Engineer: The target is a DUF2087 domain-containing protein from Shouchella: MKIGQLEKENIIRHFIGKDGRLKTIPAKFKKKLILLEHMLTGLEENIVYEEREINAHIQSFHDDFATIRRAWVETGFMERKEGRYTLVSPAKRPAFFNETN

The starting antibody Fv has heavy (HC) and light (LC) chains, each numbered sequentially: VH: QVQLQQSGPRLVRPSQTLSLTCAISGDSVSALFVSWSWIRQSPSRGLEWLGRTYFRNGWSNDYAVSVKSRITVNPDTSRNQFTLQLNSVTPEDTALYYCARAPAEVLLEGGYGFDYWGQGTLVTVSS VL: QSALTQPASVSGSPGQSITISCTGTSSDVGKYSYWNWYQQHPDKAPKVLLYEAKKRASGVSSRFSGSKSGNTASLTISGLQAEDQADYHCSSLSDDDQYVFGGGTKLTVL

Here is the predicted structure of the unmutated complex.
Amino acid sequence: MKIGQLEKENIIRHFIGKDGRLKTIPAKFKKKLILLEHMLTGLEENIVYEEREINAHIQSFHDDFATIRRAWVETGFMERKEGRYTLVSPAKRPAFFNETN
Amino acid sequence: QVQLQQSGPRLVRPSQTLSLTCAISGDSVSALFVSWSWIRQSPSRGLEWLGRTYFRNGWSNDYAVSVKSRITVNPDTSRNQFTLQLNSVTPEDTALYYCARAPAEVLLEGGYGFDYWGQGTLVTVSS
Amino acid sequence: QSALTQPASVSGSPGQSITISCTGTSSDVGKYSYWNWYQQHPDKAPKVLLYEAKKRASGVSSRFSGSKSGNTASLTISGLQAEDQADYHCSSLSDDDQYVFGGGTKLTVL
Repeated sequence: MKIGQLEKENIIRHFIGKDGRLKTIPAKFKKKLILLEHMLTGLEENIVYEEREINAHIQSFHDDFATIRRAWVETGFMERKEGRYTLVSPAKRPAFFNETN
Repeated sequence: QVQLQQSGPRLVRPSQTLSLTCAISGDSVSALFVSWSWIRQSPSRGLEWLGRTYFRNGWSNDYAVSVKSRITVNPDTSRNQFTLQLNSVTPEDTALYYCARAPAEVLLEGGYGFDYWGQGTLVTVSS
Repeated sequence: QSALTQPASVSGSPGQSITISCTGTSSDVGKYSYWNWYQQHPDKAPKVLLYEAKKRASGVSSRFSGSKSGNTASLTISGLQAEDQADYHCSSLSDDDQYVFGGGTKLTVL
């Protein structure tokens, strides 16, 4: 991903309201990834989360917790096994985050 | 063009393991942004999703609650295929079995729909 | 119940419009479930028509349209043609990420 920290902050400011909630889900893939990463704020790599905890965490940002939760699994931000979730470290995430085109 | 070609036995005895293979051409079993599923169809239950495998930062599986104790779906990257193993079968497992591909909606425009299907394999479980 | 409910059959004449409903329980369709529709001709695998309740898959005619309200999704086929005679299946990706299917609807074009 070729977006610098300042540009990430500008995108977050555009799509995240003053209440910390996601206003709309952007259409562009790179913007989706930035916002998906932002909504991980408060989750820790060393904790195994139950699905209800993940849903509640997402609900602080957005009402449609299922869409965000699915996106985290599909993008490799989180792993899921038998209804339990773990945060994937940035180094282990799929390389498609670095693709240009 | 993506094509899914199924193979495997059509007759299985009760208590044995049902094993089917789905060979993929035009795509990779390890492709990001897709998942690979087994779905079966019978007159009594209609279409029934069984489980999937997919690669993100490693291999993962999701299984239907109804079969999760008996099912394994495994990828084989060297042969570009994935398999179904369903243990301890009974006549109630008699069905037309399909493999299918589904893209991820967040990452792909096709959503979570099963956009490519294998030809189907009718498996009969009887003594 | 975990099943999605569809009418067993529906019929229409060429040129007419018909609508097929699909209704589920909260466990099968949760507020944030993801809906798809499939067409299946005899002895063929299903073919995806609509995803996310109303988005057409590539190559699907604009005669096929969809909508969602609460726990019910609807497929509408306008300008019925003989080749539309098939089974139609709804499916949902539930809030807990289980794929579920309806029982199917046989469409007869008279």

Analyst: All structures and effects discussed here are a model's predictions, plausible but not confirmed by measurement.

Engineer: Is this binder improved by HC N57K with LC L93E and D97Y?

Analyst: It appears not; predicted binding worsens greatly. LC D97 originally forms salt bridges with target R69, R70 and R80, which tyrosine cannot replace. HC N57 hydrogen-bonds to target E79, and LC L93 rests against target R70. The variant has no reliable pose, and no single mutation can be blamed.

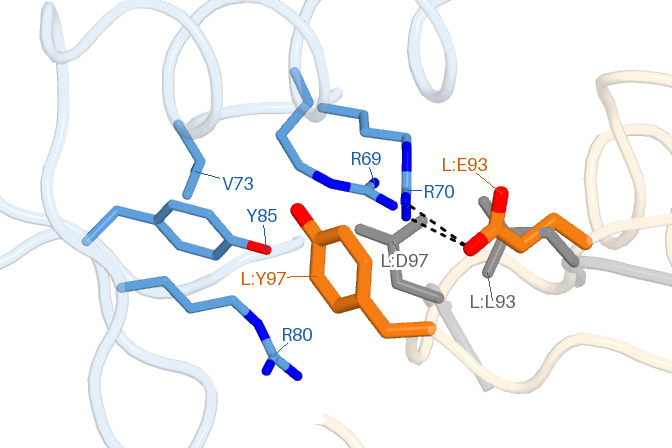
LC D97Y and L93E near target R69, R70 and R80, with old side chains gray, new ones orange and target residues blue. Only one of the repeated predictions is pictured each time, with dashes for its possible hydrogen bonds; only those that persist from model to model count as bonds in the text.

Engineer: Good or bad for binding: LC D95G with D96I?

Analyst: Bad, the model predicts. LC D95 hydrogen-bonds through its backbone to target R69, while LC D96 only grazes the target. The new pose is uncertain, but removing two negative charges near arginines may weaken attraction, and glycine may loosen the loop.

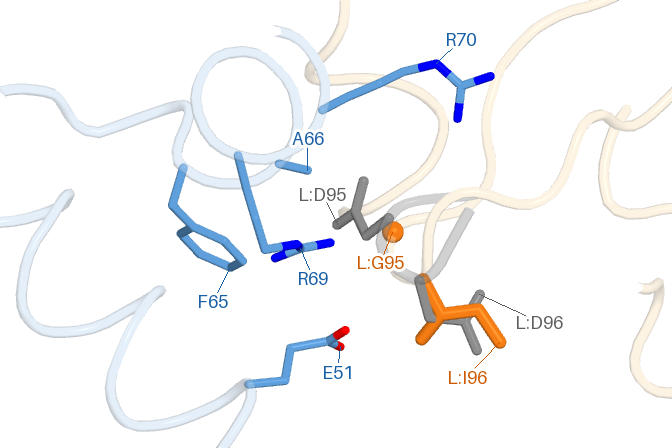
LC D95G and D96I near target E51, R69 and R70.

Engineer: Hypothetically, would HC F33Y, V34G and V106L make binding worse or better?

Analyst: Neither, as modelled, so the starting design remains the reference. HC 33 goes from packing against target F29 and F96 to brushing F96, HC 106 leaves target A71, and HC 34 has no steady contact either way. These losses don't explain the unchanged result.

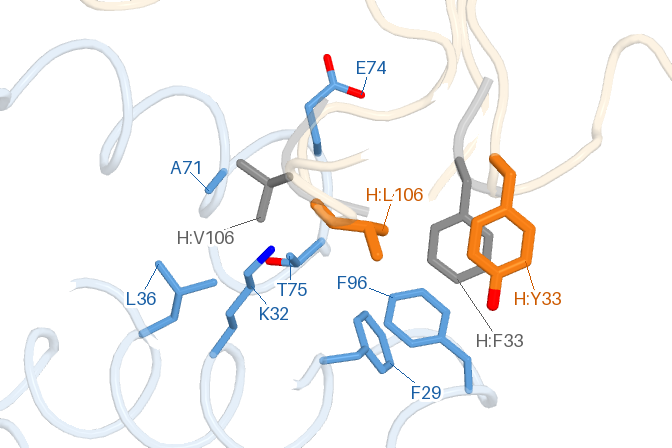
HC V106L and F33Y near target F29, A71 and F96.

Engineer: Do HC N57S and A104S with LC D95N make this a weaker binder?

Analyst: Not weaker; predicted stronger, in fact, and this becomes the reference. HC S57 keeps the hydrogen bond to target E79, and LC N95 keeps the backbone bond to target R69. HC 104 now hydrogen-bonds to target E74, where alanine only packed. That added hydroxyl may help, though its effect isn't isolated.

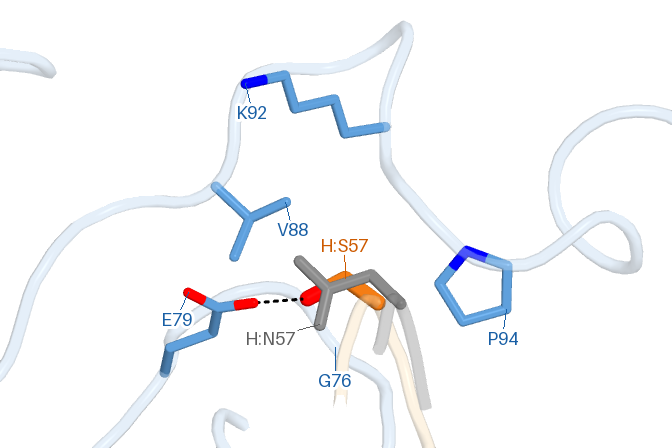
HC N57S near target E79 and V88.

Engineer: What is the net effect of HC Y54V on the reference?

Analyst: A large net loss in predicted binding. The tyrosine in CDR-H2 lies against target V73, whereas valine makes no lasting contact. It is probably too short to reach that hydrophobic spot.

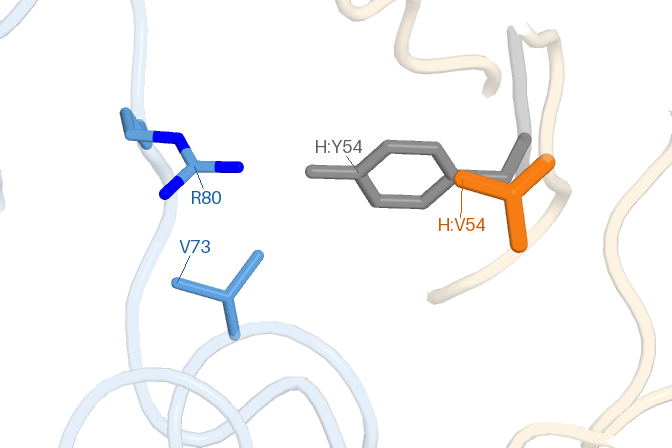
HC Y54V near target V73 and R80.

Engineer: Is the reference improved by HC R56Y and Y112E with LC D97W?

Analyst: It appears not; computed binding is far worse, with no dependable pose. The mutations remove the charges that pair HC R56 with target E74 and LC D97 with the target's arginines, a likely cost. HC Y112 has no steady contact in this reference.

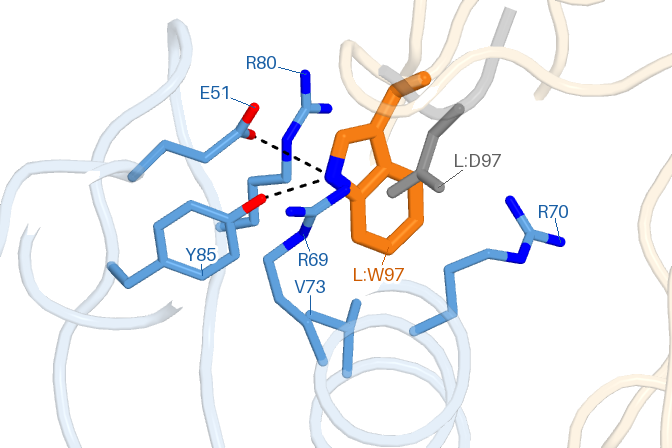
LC D97W near target R69, R70 and R80.

Engineer: Good or bad for binding: HC R56F with Y112W?

Analyst: Very bad, by prediction. HC R56 grips target E74 through a salt bridge and a hydrogen bond to its backbone. Phenylalanine still packs there but can form neither. HC 112 stays off the target, though tryptophan could have indirect effects.

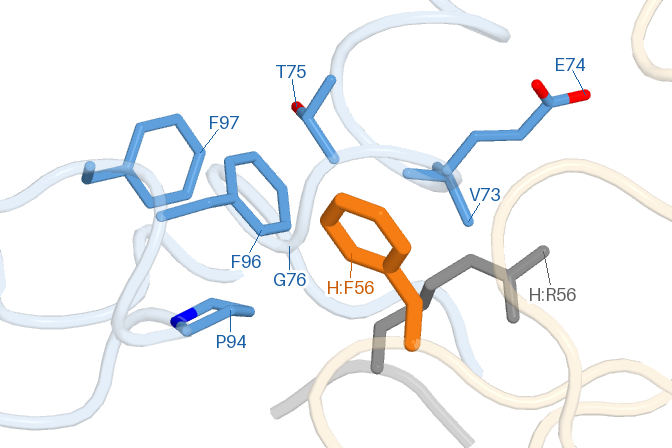
HC R56F near target E74, G76 and P94.

Engineer: Would HC F33M and Y54I with LC Y34K make binding worse or better?

Analyst: Worse, as modelled. HC 33 loses target F96, HC 54 exchanges packing against target V73 for a glancing touch on E74, and LC 34 loses both its hydrogen bond to target T67 and its contact with R70. Three aromatic rings go together, so their contributions can't be separated.

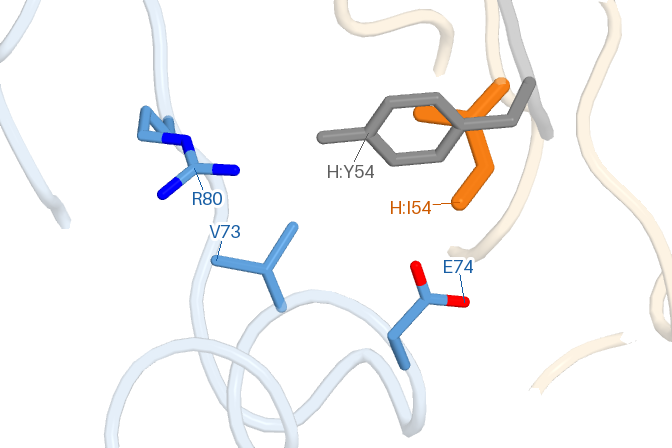
HC Y54I near target V73, E74 and R80.

Engineer: I wonder whether LC D97W alone makes a weaker binder.

Analyst: Yes, a weaker binder is predicted. Tryptophan spreads over target R70, V73, E74 and R80, but gives up aspartate's salt bridges. Broader packing apparently doesn't replace a negative charge in this positive patch.

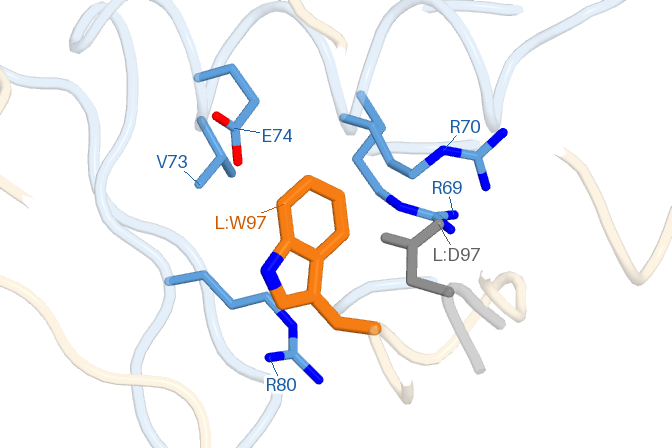
LC D97W near target R70, V73, E74 and R80.

Engineer: What is the net effect of HC L32W with LC D97Y?

Analyst: A large net loss in computed binding, and the variant can't be placed reliably. HC L32 fits against target P94 and F96, where tryptophan might be too bulky, but the lost charge at LC 97 could also account for the result.

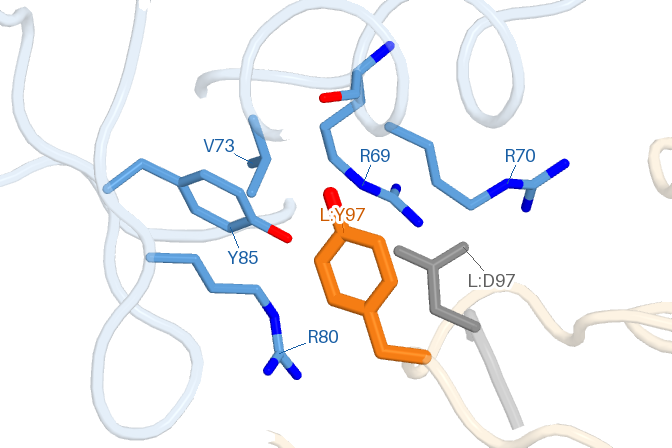
LC D97Y near target R69, R70 and R80.

Engineer: Is the binder improved by LC D97G?

Analyst: It appears not; predicted binding falls sharply, and no trustworthy pose emerges. Glycine offers the target's arginines neither aspartate's charge nor tryptophan's packing, and may make CDR-L3 floppier. Both single mutations here point to a need for the carboxylate.

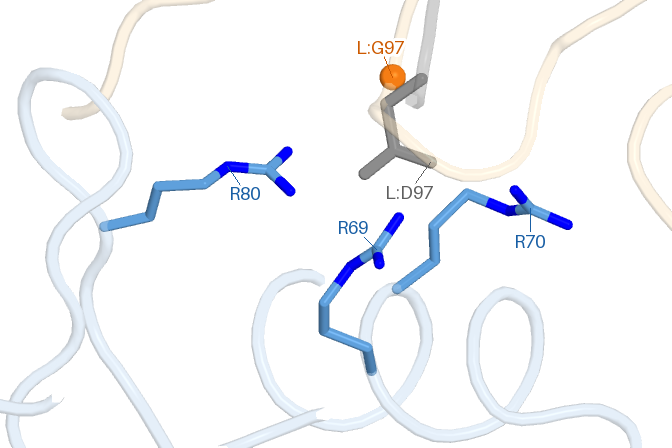
LC D97G overlaid on the earlier design's pose, near target R69, R70 and R80.

Engineer: Good or bad for binding: HC R56Y alone?

Analyst: Very bad, in the model. Like phenylalanine, tyrosine touches target E74 without arginine's salt bridge or hydrogen bond. HC R52 also loses its bridge to that glutamate. This suggests that target E74 needs a positive partner, and that covering it isn't enough.

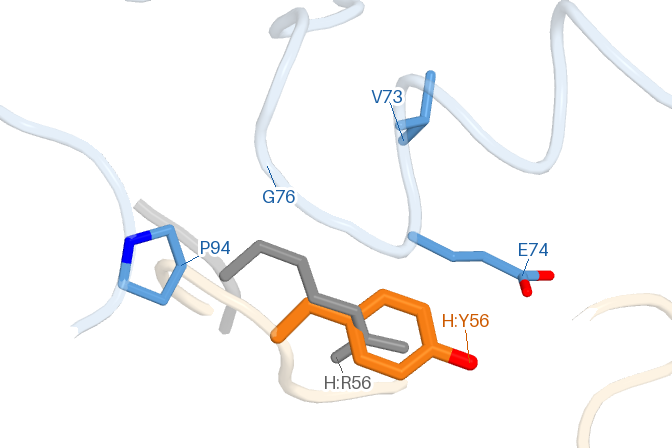
HC R56Y near target V73, E74 and G76.

Engineer: Hypothetically, would HC S60N make binding worse or better?

Analyst: Worse, by prediction. Both residues merely skim target R80, so local contacts don't explain it. Elsewhere, HC S104 loses its hydrogen bond to target E74 and LC Y34 slips off target R70, suggesting an indirect effect.

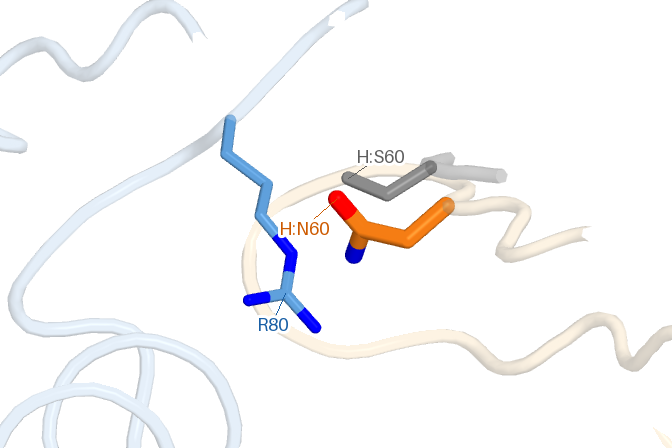
HC S60N near target R80.

Engineer: Does HC L108G make this a weaker binder?

Analyst: Not weaker; modelled as stronger, and it becomes the reference. Leucine and glycine both hardly reach target K32. However, neighboring HC L107 moves from target F29 to I25 and gains a backbone hydrogen bond to target K32, while HC S104 adds packing against target E74. Glycine may let CDR-H3 settle more snugly.

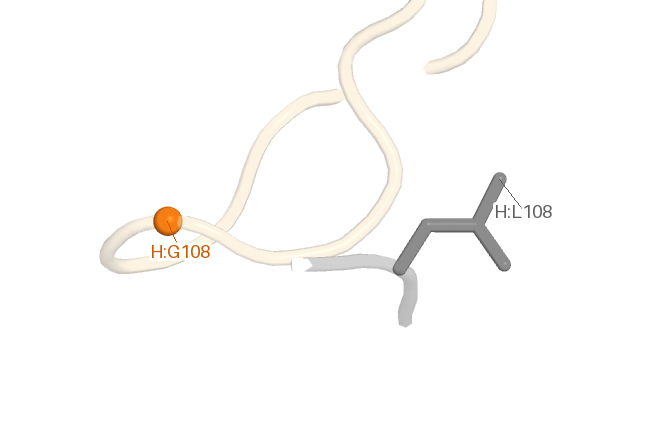
HC L108G, with the old binder overlaid on the new pose and no target residue close enough to draw.

Engineer: What is the net effect of HC V106L with LC L93E?

Analyst: A large net loss in expected binding. HC L106 extends its packing to target K32, L36 and A71, and LC 93 trades packing against target R70 for a salt bridge. Yet HC R52 loses its bridge to target E74, and LC D97 stops packing against target R70. Those disruptions may outweigh the gains, though which mutation causes them is unclear.

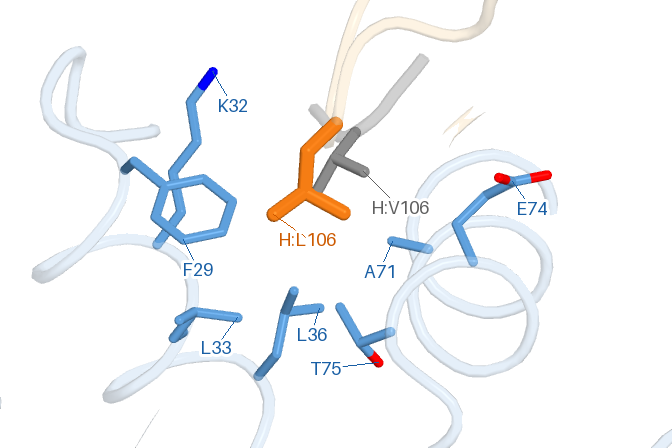
HC V106L near target F29, K32, L36, A71 and T75.

Engineer: Is the reference improved by HC S57N with E105S?

Analyst: It appears not; modelled binding worsens. HC 57 still touches target E79 but loses its hydrogen bond, and HC 105 loses a faint contact with target E74. The salt bridge from HC E109 to target K32 also disappears. Either mutation could be responsible.

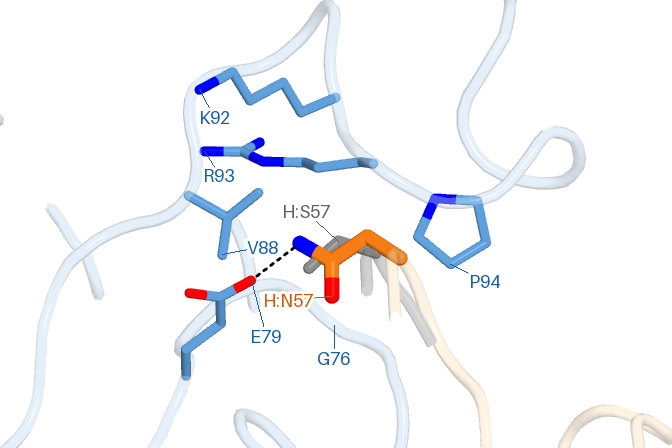
HC S57N near target E79, V88 and K92.

Engineer: Good or bad for binding: HC S60T with P103T?

Analyst: Very bad, as computed. Neither original residue steadily contacts the target, and HC T60 only grazes target R80. But HC L107 leaves target I25 and K32 and returns to F29. Losing the rigid proline may reshape CDR-H3, although HC 60 is also sensitive to mutation.

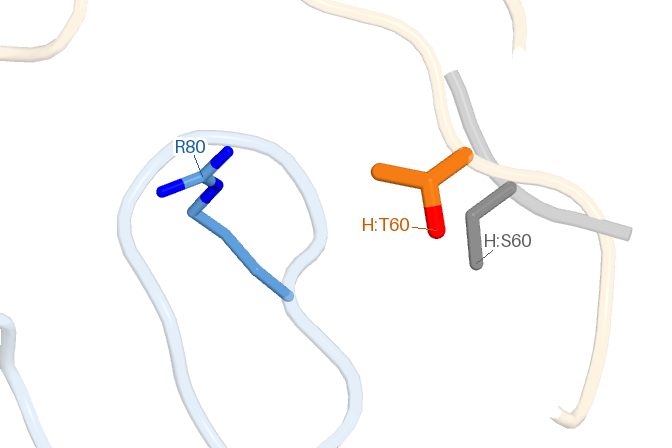
HC S60T near target R80.

Engineer: Would HC F33L with LC N95D make binding worse or better?

Analyst: Better, the model predicts, so both enter the reference. HC L33 keeps the hydrophobic contacts with target F29 and F96. LC D95 loses contact with target A66 but keeps the backbone bond to target R69 and restores negative charge nearby. HC E105 also gains a salt bridge to target R70. Charge matching may help, but neither mutation is tested alone.

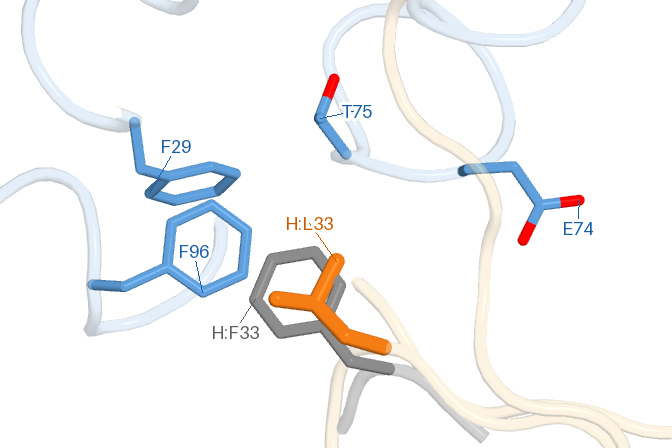
HC F33L near target F29 and F96.

Engineer: Which design is best overall?

Analyst: That variant, predicted to bind far better than the start. It carries HC F33L, N57S, A104S and L108G, with LC 95 back to aspartate: VH: QVQLQQSGPRLVRPSQTLSLTCAISGDSVSALLVSWSWIRQSPSRGLEWLGRTYFRSGWSNDYAVSVKSRITVNPDTSRNQFTLQLNSVTPEDTALYYCARAPSEVLGEGGYGFDYWGQGTLVTVSS VL: QSALTQPASVSGSPGQSITISCTGTSSDVGKYSYWNWYQQHPDKAPKVLLYEAKKRASGVSSRFSGSKSGNTASLTISGLQAEDQADYHCSSLSDDDQYVFGGGTKLTVL

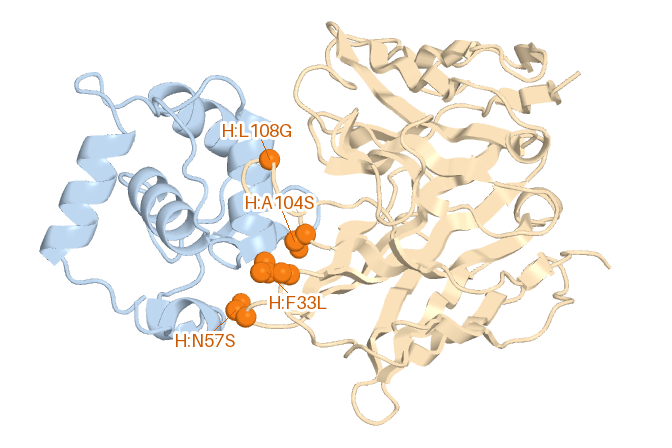
The final complex, with the target pale blue, the binder pale orange and side chains differing from the start as orange spheres.

Engineer: What does this target want from a binder?

Analyst: The predictions favor matched charges: aspartate at LC 97 for target R69, R70 and R80, and arginine at HC 56, supported by HC R52, for target E74. In the best design, HC D62, E105 and E109 add bridges to target R80, R70 and K32 respectively, and small hydrogen-bonding serines at HC 57 and 104 meet target E79 and E74.

They also favor hydrophobic packing: tyrosine at HC 54 against target V73, leucines at HC 32 and 33 around target F96, and HC V106 and L107 against the surface around target F29 and I25, with glycine at HC 108 probably helping that loop fit.

They argue against uncharged replacements at HC 56 or LC 97, shortening HC 54, and enlarging HC 60. Extra contacts are a poor trade in these models when they cost the central salt bridges.